# Mutating a nanobody against small nuclear ribonucleoprotein E

Target, small nuclear ribonucleoprotein E: MSGRQQRVMVQPINVIFRHLQQKSKAIIWLYDNVEMRIHGRIIGFDEFMNVVVDEAEEVYAKDSKPRRSVGRILLKGDNITLIQPAQ

Starting nanobody, numbered sequentially: EVQLVESGGGVVQPGGSLRLSCAASGFTSRIILMYWYRQAAGIERELIASIFNTGFPYYVDSVKGRFTISRDNSENTMYLQMNSLRAEDTGLYYCAADKRSSPGSLSLDEYWGQGTLVTVSS

Structure prediction before any mutation:
């Protein structure tokens, strides 16, 4: 049985944020919590991927917990694995 | 108590320049993000530029290349240099800032100034 490699996906931050201007929502994957993702609107960021997320929700995999609205929050870039547009 | 005070608005000809300032006072912890919003008559406020405490700026397409945002963290002051102004830039310009709700919290509280009027007309 072959070994399994974990891949870290890094997307160009500029491309993501242009698509996610204040009108669209994003899904943010976290390094320290693979069961929970942040859904919200990115309204600011820096070159280290520190981001301010408005209308943020904690959303859990397989609906293991109810969504929780958390308002406007700061996410540190070292805890972000991936940012993607919401469907 | 937290206050944001804008200044620098006025009347200017098309193609002209203005420099807006936003002085923040009463903050006991680091301001994370500062921004400029613009509100034209009959339109919702729109974000036009933001700047992180690291100095990293963001601009919407309509102002990119014409406006420059900057901040001085030692004075808690943000600036917006507006060049090549157009009639469409007319509006009330608001400063806003995000500060941590409490030490160690990831939650942010949002603060607003009262606005400064920019009129671009001949």
């Amino acid at each position: 049985m072959s070994g399994r490699q974990q891949r870290v996906m890094v997307q160009p931050i500029n491309v993501i944020f242009r698509h996610l201007q204040q009108k669209s929502k994003a899904i943010i994957w976290l390094y320290d919590n693979v069961e929970m993702r942040i859904h919200g609107r990115i309204i600011g960021f820096d070159e280290f991927m520190n981001v301010v997320v408005d209308e943020a929700e904690e959303v859990y995999a397989k609906d293991s917990k109810p969504r929780r609205s958390v308002g406007r929050i700061l996410l540190k870039g070292d805890n972000i694995t991936l940012i993607q547009p919401a469907q | 108590e937290v206050q944001l005070v804008e200044s620098g608005g006025g009347v200017v000809q098309p193609g002209g320049s203005l420099r807006l300032s936003c002085a923040a006072s009463g903050f006991t912890s680091r301001i994370i993000l500062m921004y400029w919003y613009r509100q034209a008559a009959g339109i919702e406020r729109e974000l036009i530029a933001s700047i992180f405490n690291t100095g990293f700026p963001y601009y919407v397409d309509s102002v990119k290349g014409r406006f420059t945002i900057s901040r001085d963290n030692s004075e808690n002051t943000m600036y917006l240099q507006m060049n090549s102004l157009r009639a469409e830039d007319t509006g009330l310009y608001y400063c806003a800032a995000d500060k941590r709700s409490s030490p160690g919290s990831l939650s942010l509280d949002e603060y607003w100034g009262q606005g400064t009027l920019v009129t671009v007309s001949s």

All structures and binding effects described here are computed rather than measured.

## Candidate 1: S107->L

Problem: Does S107->L damage the interface?

Solution: No, it likely benefits binding. In CDR3, serine only grazes target R72 and I73, while leucine also brushes V70, perhaps adding a little hydrophobic contact. Elsewhere, binder T54 gains packing against target D46 and F48, although binder R100 nears the like-charged target K76. This becomes the running best.

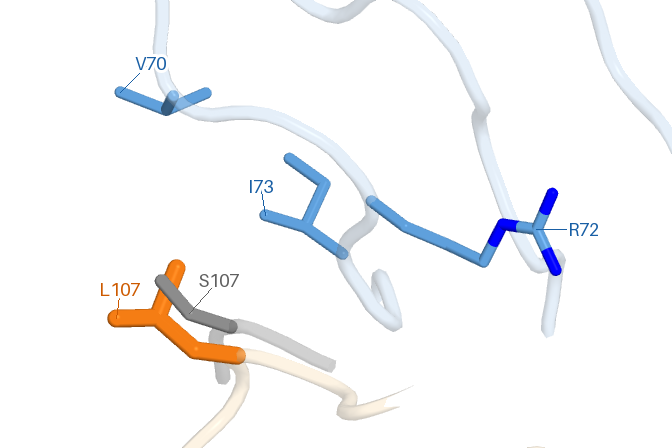
S107->L beside target V70, R72 and I73, with the old side chain gray, the new one orange and target residues blue. Throughout, dashed lines are the polar contacts of just the one model drawn; the description keeps to bonds found in a majority of the models.

## Candidate 2: D98->Y

Problem: Is there reason to worry about D98->Y?

Solution: Yes, binding is predicted to worsen greatly. D98 in CDR3 forms a salt bridge with target R72, which a bulky, neutral tyrosine cannot replace. That loss is a plausible cause, though the variant cannot be placed reliably on the target. D98 stays.

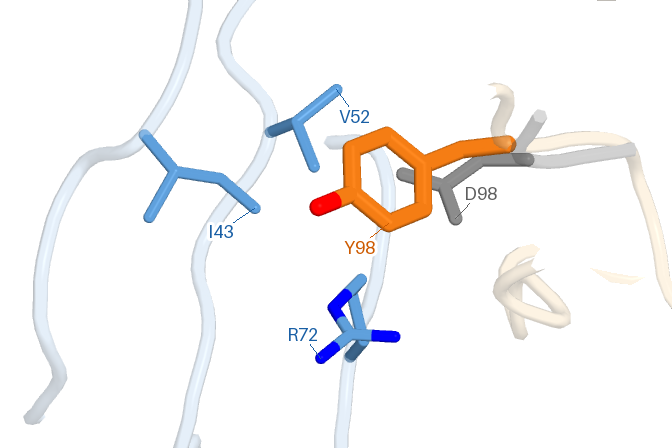
D98->Y with target I43, V52 and R72.

## Candidate 3: I32->W

Problem: How would binding shift with I32->W?

Solution: It would likely weaken. I32 in CDR1 rests against target L74, where tryptophan may be too large, but there is no dependable structure to confirm this. The mutation is dropped.

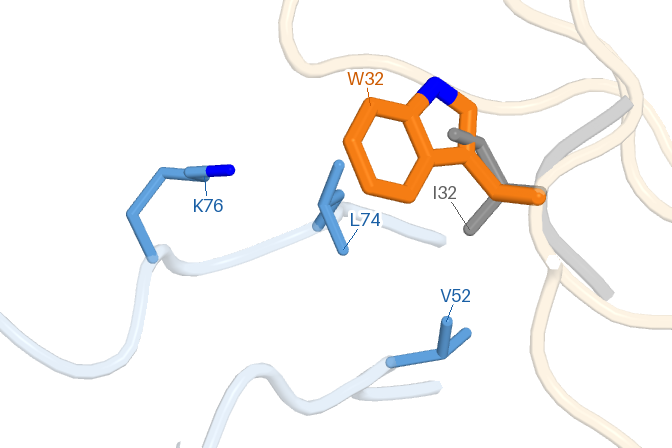
I32->W with target V52, L74 and K76.

## Candidate 4: S50->M

Problem: Before S50->M goes on an order sheet, does it hurt binding?

Solution: Yes, predicted binding suffers badly. S50 in CDR2 lightly touches target I43. Methionine may crowd a space suited to a small residue, although its contacts are uncertain. S50 stays.

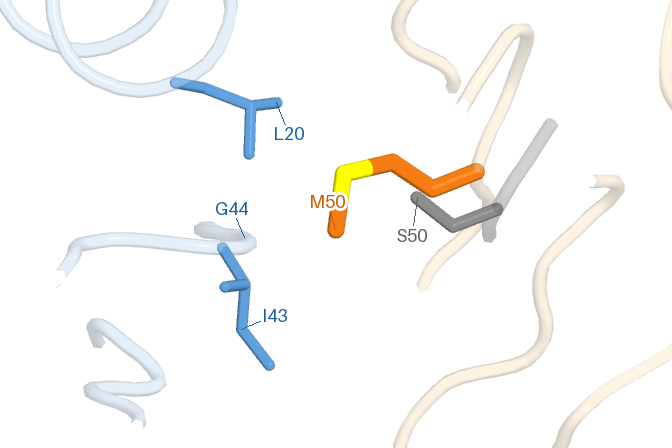
S50->M with target L20, I43 and G44.

## Candidate 5: S50->E + F52->M + E110->D

Problem: Is complex formation favoured or disfavoured by S50->E + F52->M + E110->D?

Solution: Strongly disfavoured, by prediction. The mutations put a charge near target I43, remove a CDR2 ring lying against target G44, F45, D46, N50, V52 and L74, and shorten a CDR3 acid paired with target R72. No reliable binding arrangement emerges, and blame cannot be assigned to one mutation. None is kept.

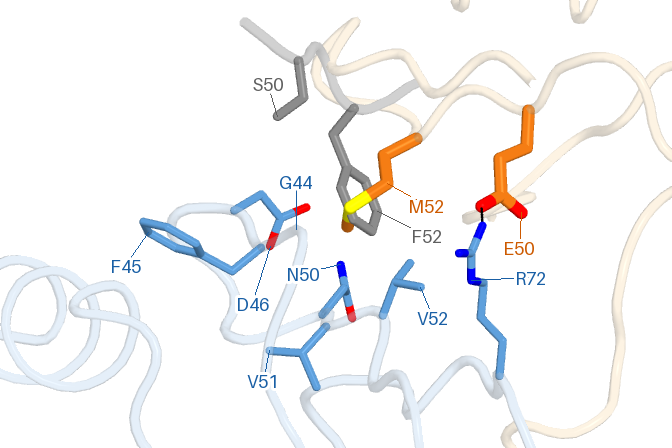
F52->M and S50->E with target G44, F45, D46, N50, V52 and R72.

## Candidate 6: Y35->M

Problem: Does Y35->M harm the interface?

Solution: No, binding likely improves. Y35 in CDR1 packs against target I43 and hydrogen-bonds to target R72, whereas methionine only skims both, so the gain may arise elsewhere. Binder E46 now forms a salt bridge with target K23, binder L47 meets target I43, and binder S50 hydrogen-bonds to that residue's backbone. Binder T54 loses contact with target F48. The running best now carries S107->L + Y35->M.

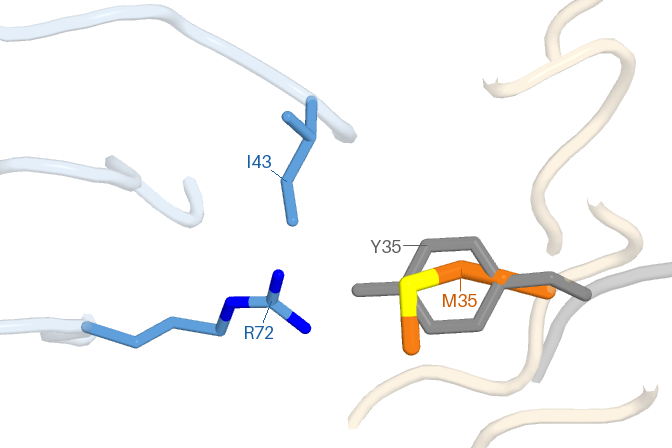
Y35->M with target I43 and R72.

## Candidate 7: Y58->V + L108->T + E110->R

Problem: Should Y58->V + L108->T + E110->R cause concern?

Solution: Yes, binding is predicted to worsen. In CDR2, V58 keeps target F17 and F45 but loses L20 and a hydrogen bond to the Q21 backbone. In CDR3, T108 keeps its backbone hydrogen bond to target R72 and adds another hydrogen bond there, but gives up leucine's packing against target V52, R72, I73 and L74. Binder R110 replaces a salt bridge to target R72 with adjacent positive charges. Each could contribute, and all are dropped.

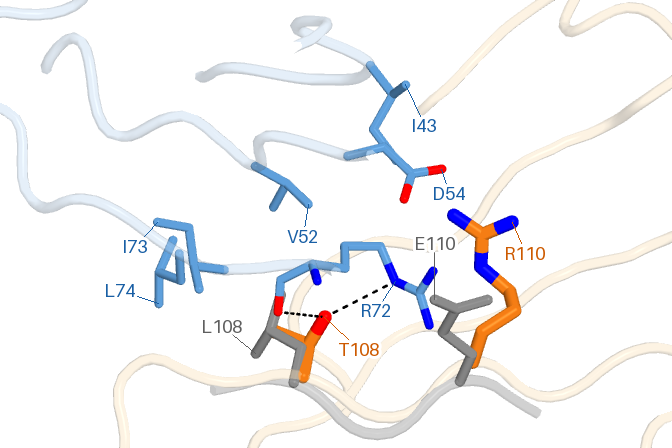
L108->T and E110->R with target V52, D54, R72, I73 and L74.

## Candidate 8: I32->V + L106->P + E110->D

Problem: How would binding respond to I32->V + L106->P + E110->D?

Solution: It would likely weaken sharply. L106 in CDR3 shares a backbone hydrogen bond with target L74, and proline, which lacks an amide hydrogen, may disrupt this strand pairing. The other mutations shorten side chains touching target L74 and R72. With three changes and no trustworthy structure, the cause remains open. The running best stands.

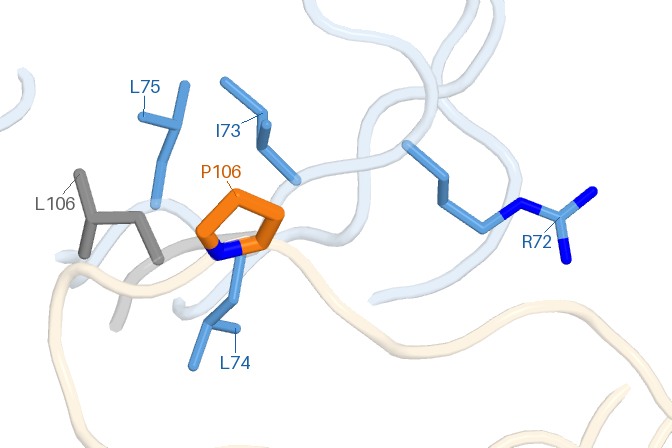
L106->P with target R72, I73, L74 and L75.

## Candidate 9: I32->V + M35->Y + F52->S

Problem: Would ordering I32->V + M35->Y + F52->S cost any binding?

Solution: No, the combination is predicted to help. Binder V32 only grazes target L74, and the restored Y35 lightly touches target I43, G44 and V52. Binder S52 gives up the ring's broad packing but still meets target D46 and gains a hydrogen bond to E47, so a small hydroxyl may suit this acidic patch.

Binder L33 trades target I43 for F45, and binder L106 reaches target K76. Binder E46 and L47 lose their contacts with target K23 and I43. No single mutation can take the credit. The running best now carries I32->V + F52->S + S107->L.

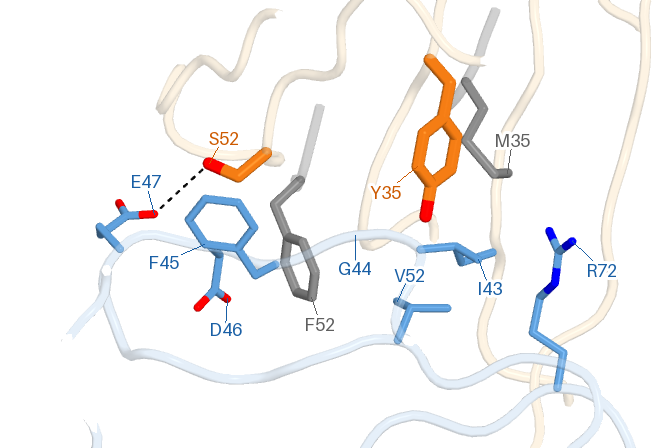
F52->S and M35->Y with target I43, G44, D46, E47 and V52.

## Candidate 10: R100->W

Problem: Does R100->W favour or disfavour complex formation?

Solution: It is predicted to disfavour it heavily. In CDR3, tryptophan packs against target L74, which arginine only brushes, while binder L106 loses target K76. These modest changes do not explain so large a drop. R100 stays.

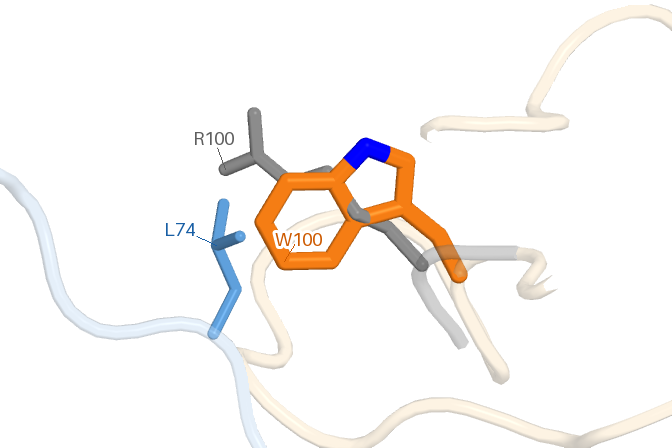
R100->W with target L74.

## Candidate 11: L106->I

Problem: Is the interface damaged by L106->I?

Solution: No, binding likely holds. Packing moves from target K76 to I73, and binder R100 approaches the like-charged target K76. The backbone hydrogen bond to target L74 survives, which may matter more than side-chain shape. The running best keeps L106.

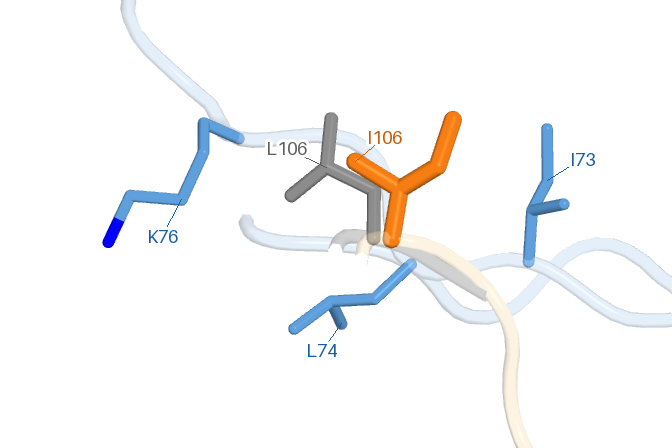
L106->I with target I73, L74 and K76.

## Candidate 12: T54->S

Problem: Is T54->S a cause for worry?

Solution: No, it is predicted to leave binding about the same. Either hydroxyl at this CDR2 position hydrogen-bonds to target E47, suggesting that threonine's methyl is dispensable. Binder R100 again nears target K76. T54 stays.

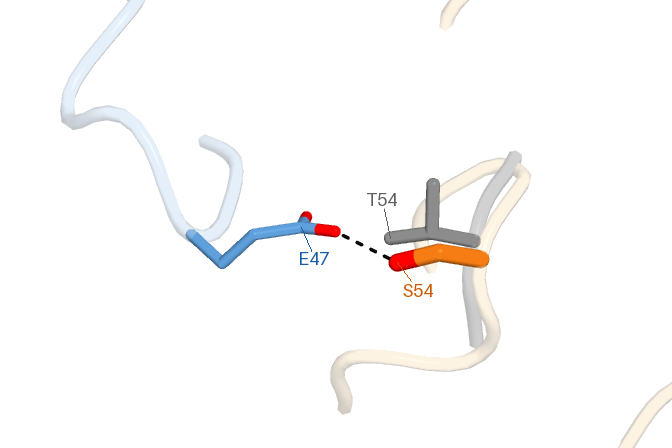
T54->S with target E47.

## Candidate 13: D98->Y

Problem: How would binding shift if the present running best took on D98->Y?

Solution: It would probably weaken greatly. The salt bridge to target R72 is again forfeited, and no credible placement results. The need for an acid here appears to persist despite the changes at binder positions 32 and 52. D98 stays.

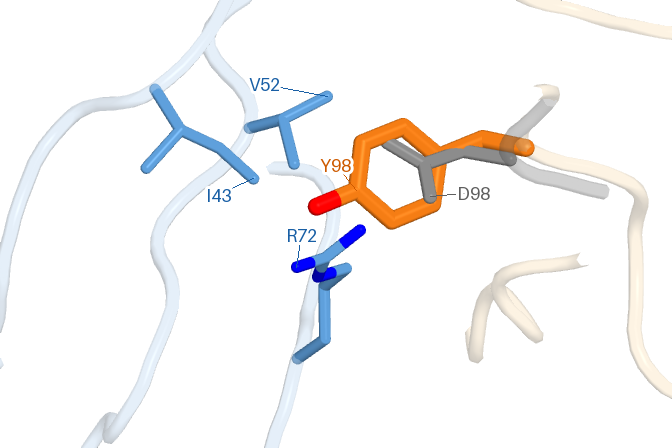
D98->Y laid onto the earlier design's pose, with target I43, V52 and R72.

## Candidate 14: Y58->P

Problem: Before Y58->P is ordered, does it hurt binding?

Solution: Yes, predicted binding suffers. Binder Y58 lies against target F17, L20 and F45 and hydrogen-bonds to Q21, whereas proline makes no lasting contact. Binder L108 also loses its backbone hydrogen bond to target R72. New contacts from binder Y35, L47 and S50 to target I43 apparently fail to compensate. Y58 stays.

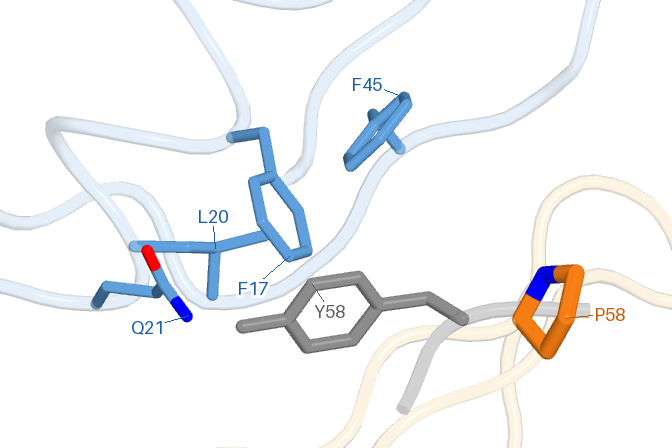
Y58->P with target F17, L20, Q21 and F45.

## Candidate 15: Y58->F

Problem: Is complex formation favoured or disfavoured by Y58->F?

Solution: Neither, as predicted binding is essentially unchanged. Phenylalanine retains target F45 but loses F17, L20 and the hydrogen bond to Q21. Compared with proline, this suggests that an aromatic ring against target F45 is enough. The running best keeps Y58.

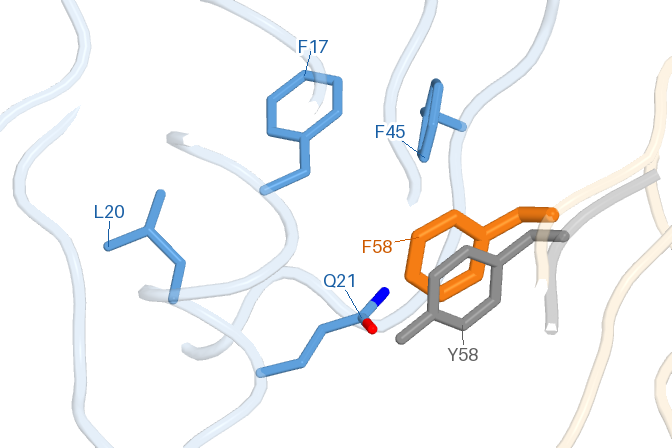
Y58->F with target F17, L20, Q21 and F45.

## Candidate 16: T54->V

Problem: Does T54->V damage the interface?

Solution: Yes, binding likely suffers. Valine resembles threonine in shape and still touches target E47, but its side chain cannot hydrogen-bond. Since serine is tolerated, the hydroxyl is probably what counts. T54 stays.

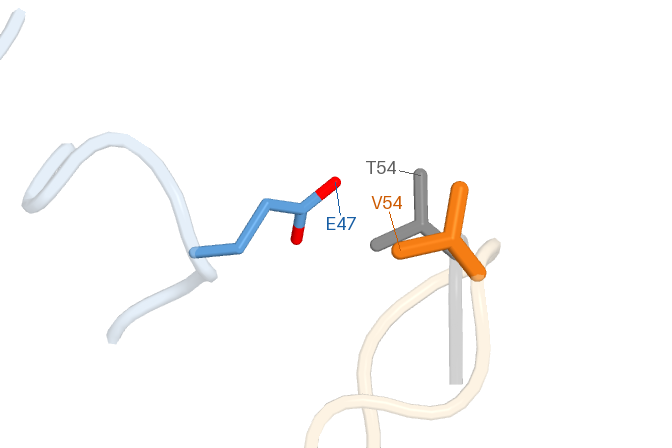
T54->V with target E47.

## The design and its target

Candidate 9 is the overall best, differing from the start by I32->V + F52->S + S107->L. Its predicted binding is far better than the start's, with moderate confidence in the modelled interface.

Its sequence: EVQLVESGGGVVQPGGSLRLSCAASGFTSRIVLMYWYRQAAGIERELIASISNTGFPYYVDSVKGRFTISRDNSENTMYLQMNSLRAEDTGLYYCAADKRSSPGSLLLDEYWGQGTLVTVSS

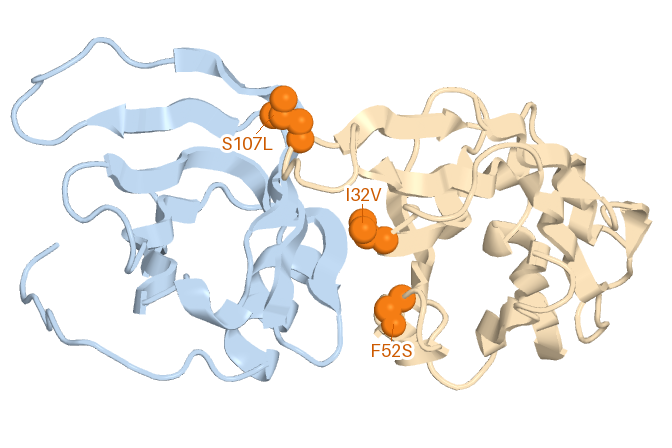
The final complex, with the target pale blue, the binder pale orange and side chains that differ from the start as orange spheres.

The predictions favour acids at binder positions 98 and 110 to pair with target R72, though only D98 is tested alone. They also favour a CDR3 backbone paired with the target strand at R72 and L74, with leucine or isoleucine at binder 106 and leucines at 107 and 108.

In CDR2, they favour a hydroxyl at 54 facing target E47 and an aromatic ring at 58 against target F45. Binder S52 also reaches target E47, but is supported only as part of a combination. Binder L33 and F56 add hydrophobic packing around target F45 and remain untested.

The predictions argue against tryptophan at binder 32 or 100, methionine at 50, valine at 54, proline at 58 and tyrosine at 98. Proline at 106, threonine at 108 and a positive charge at 110 also look risky, though that evidence comes only from combined mutations.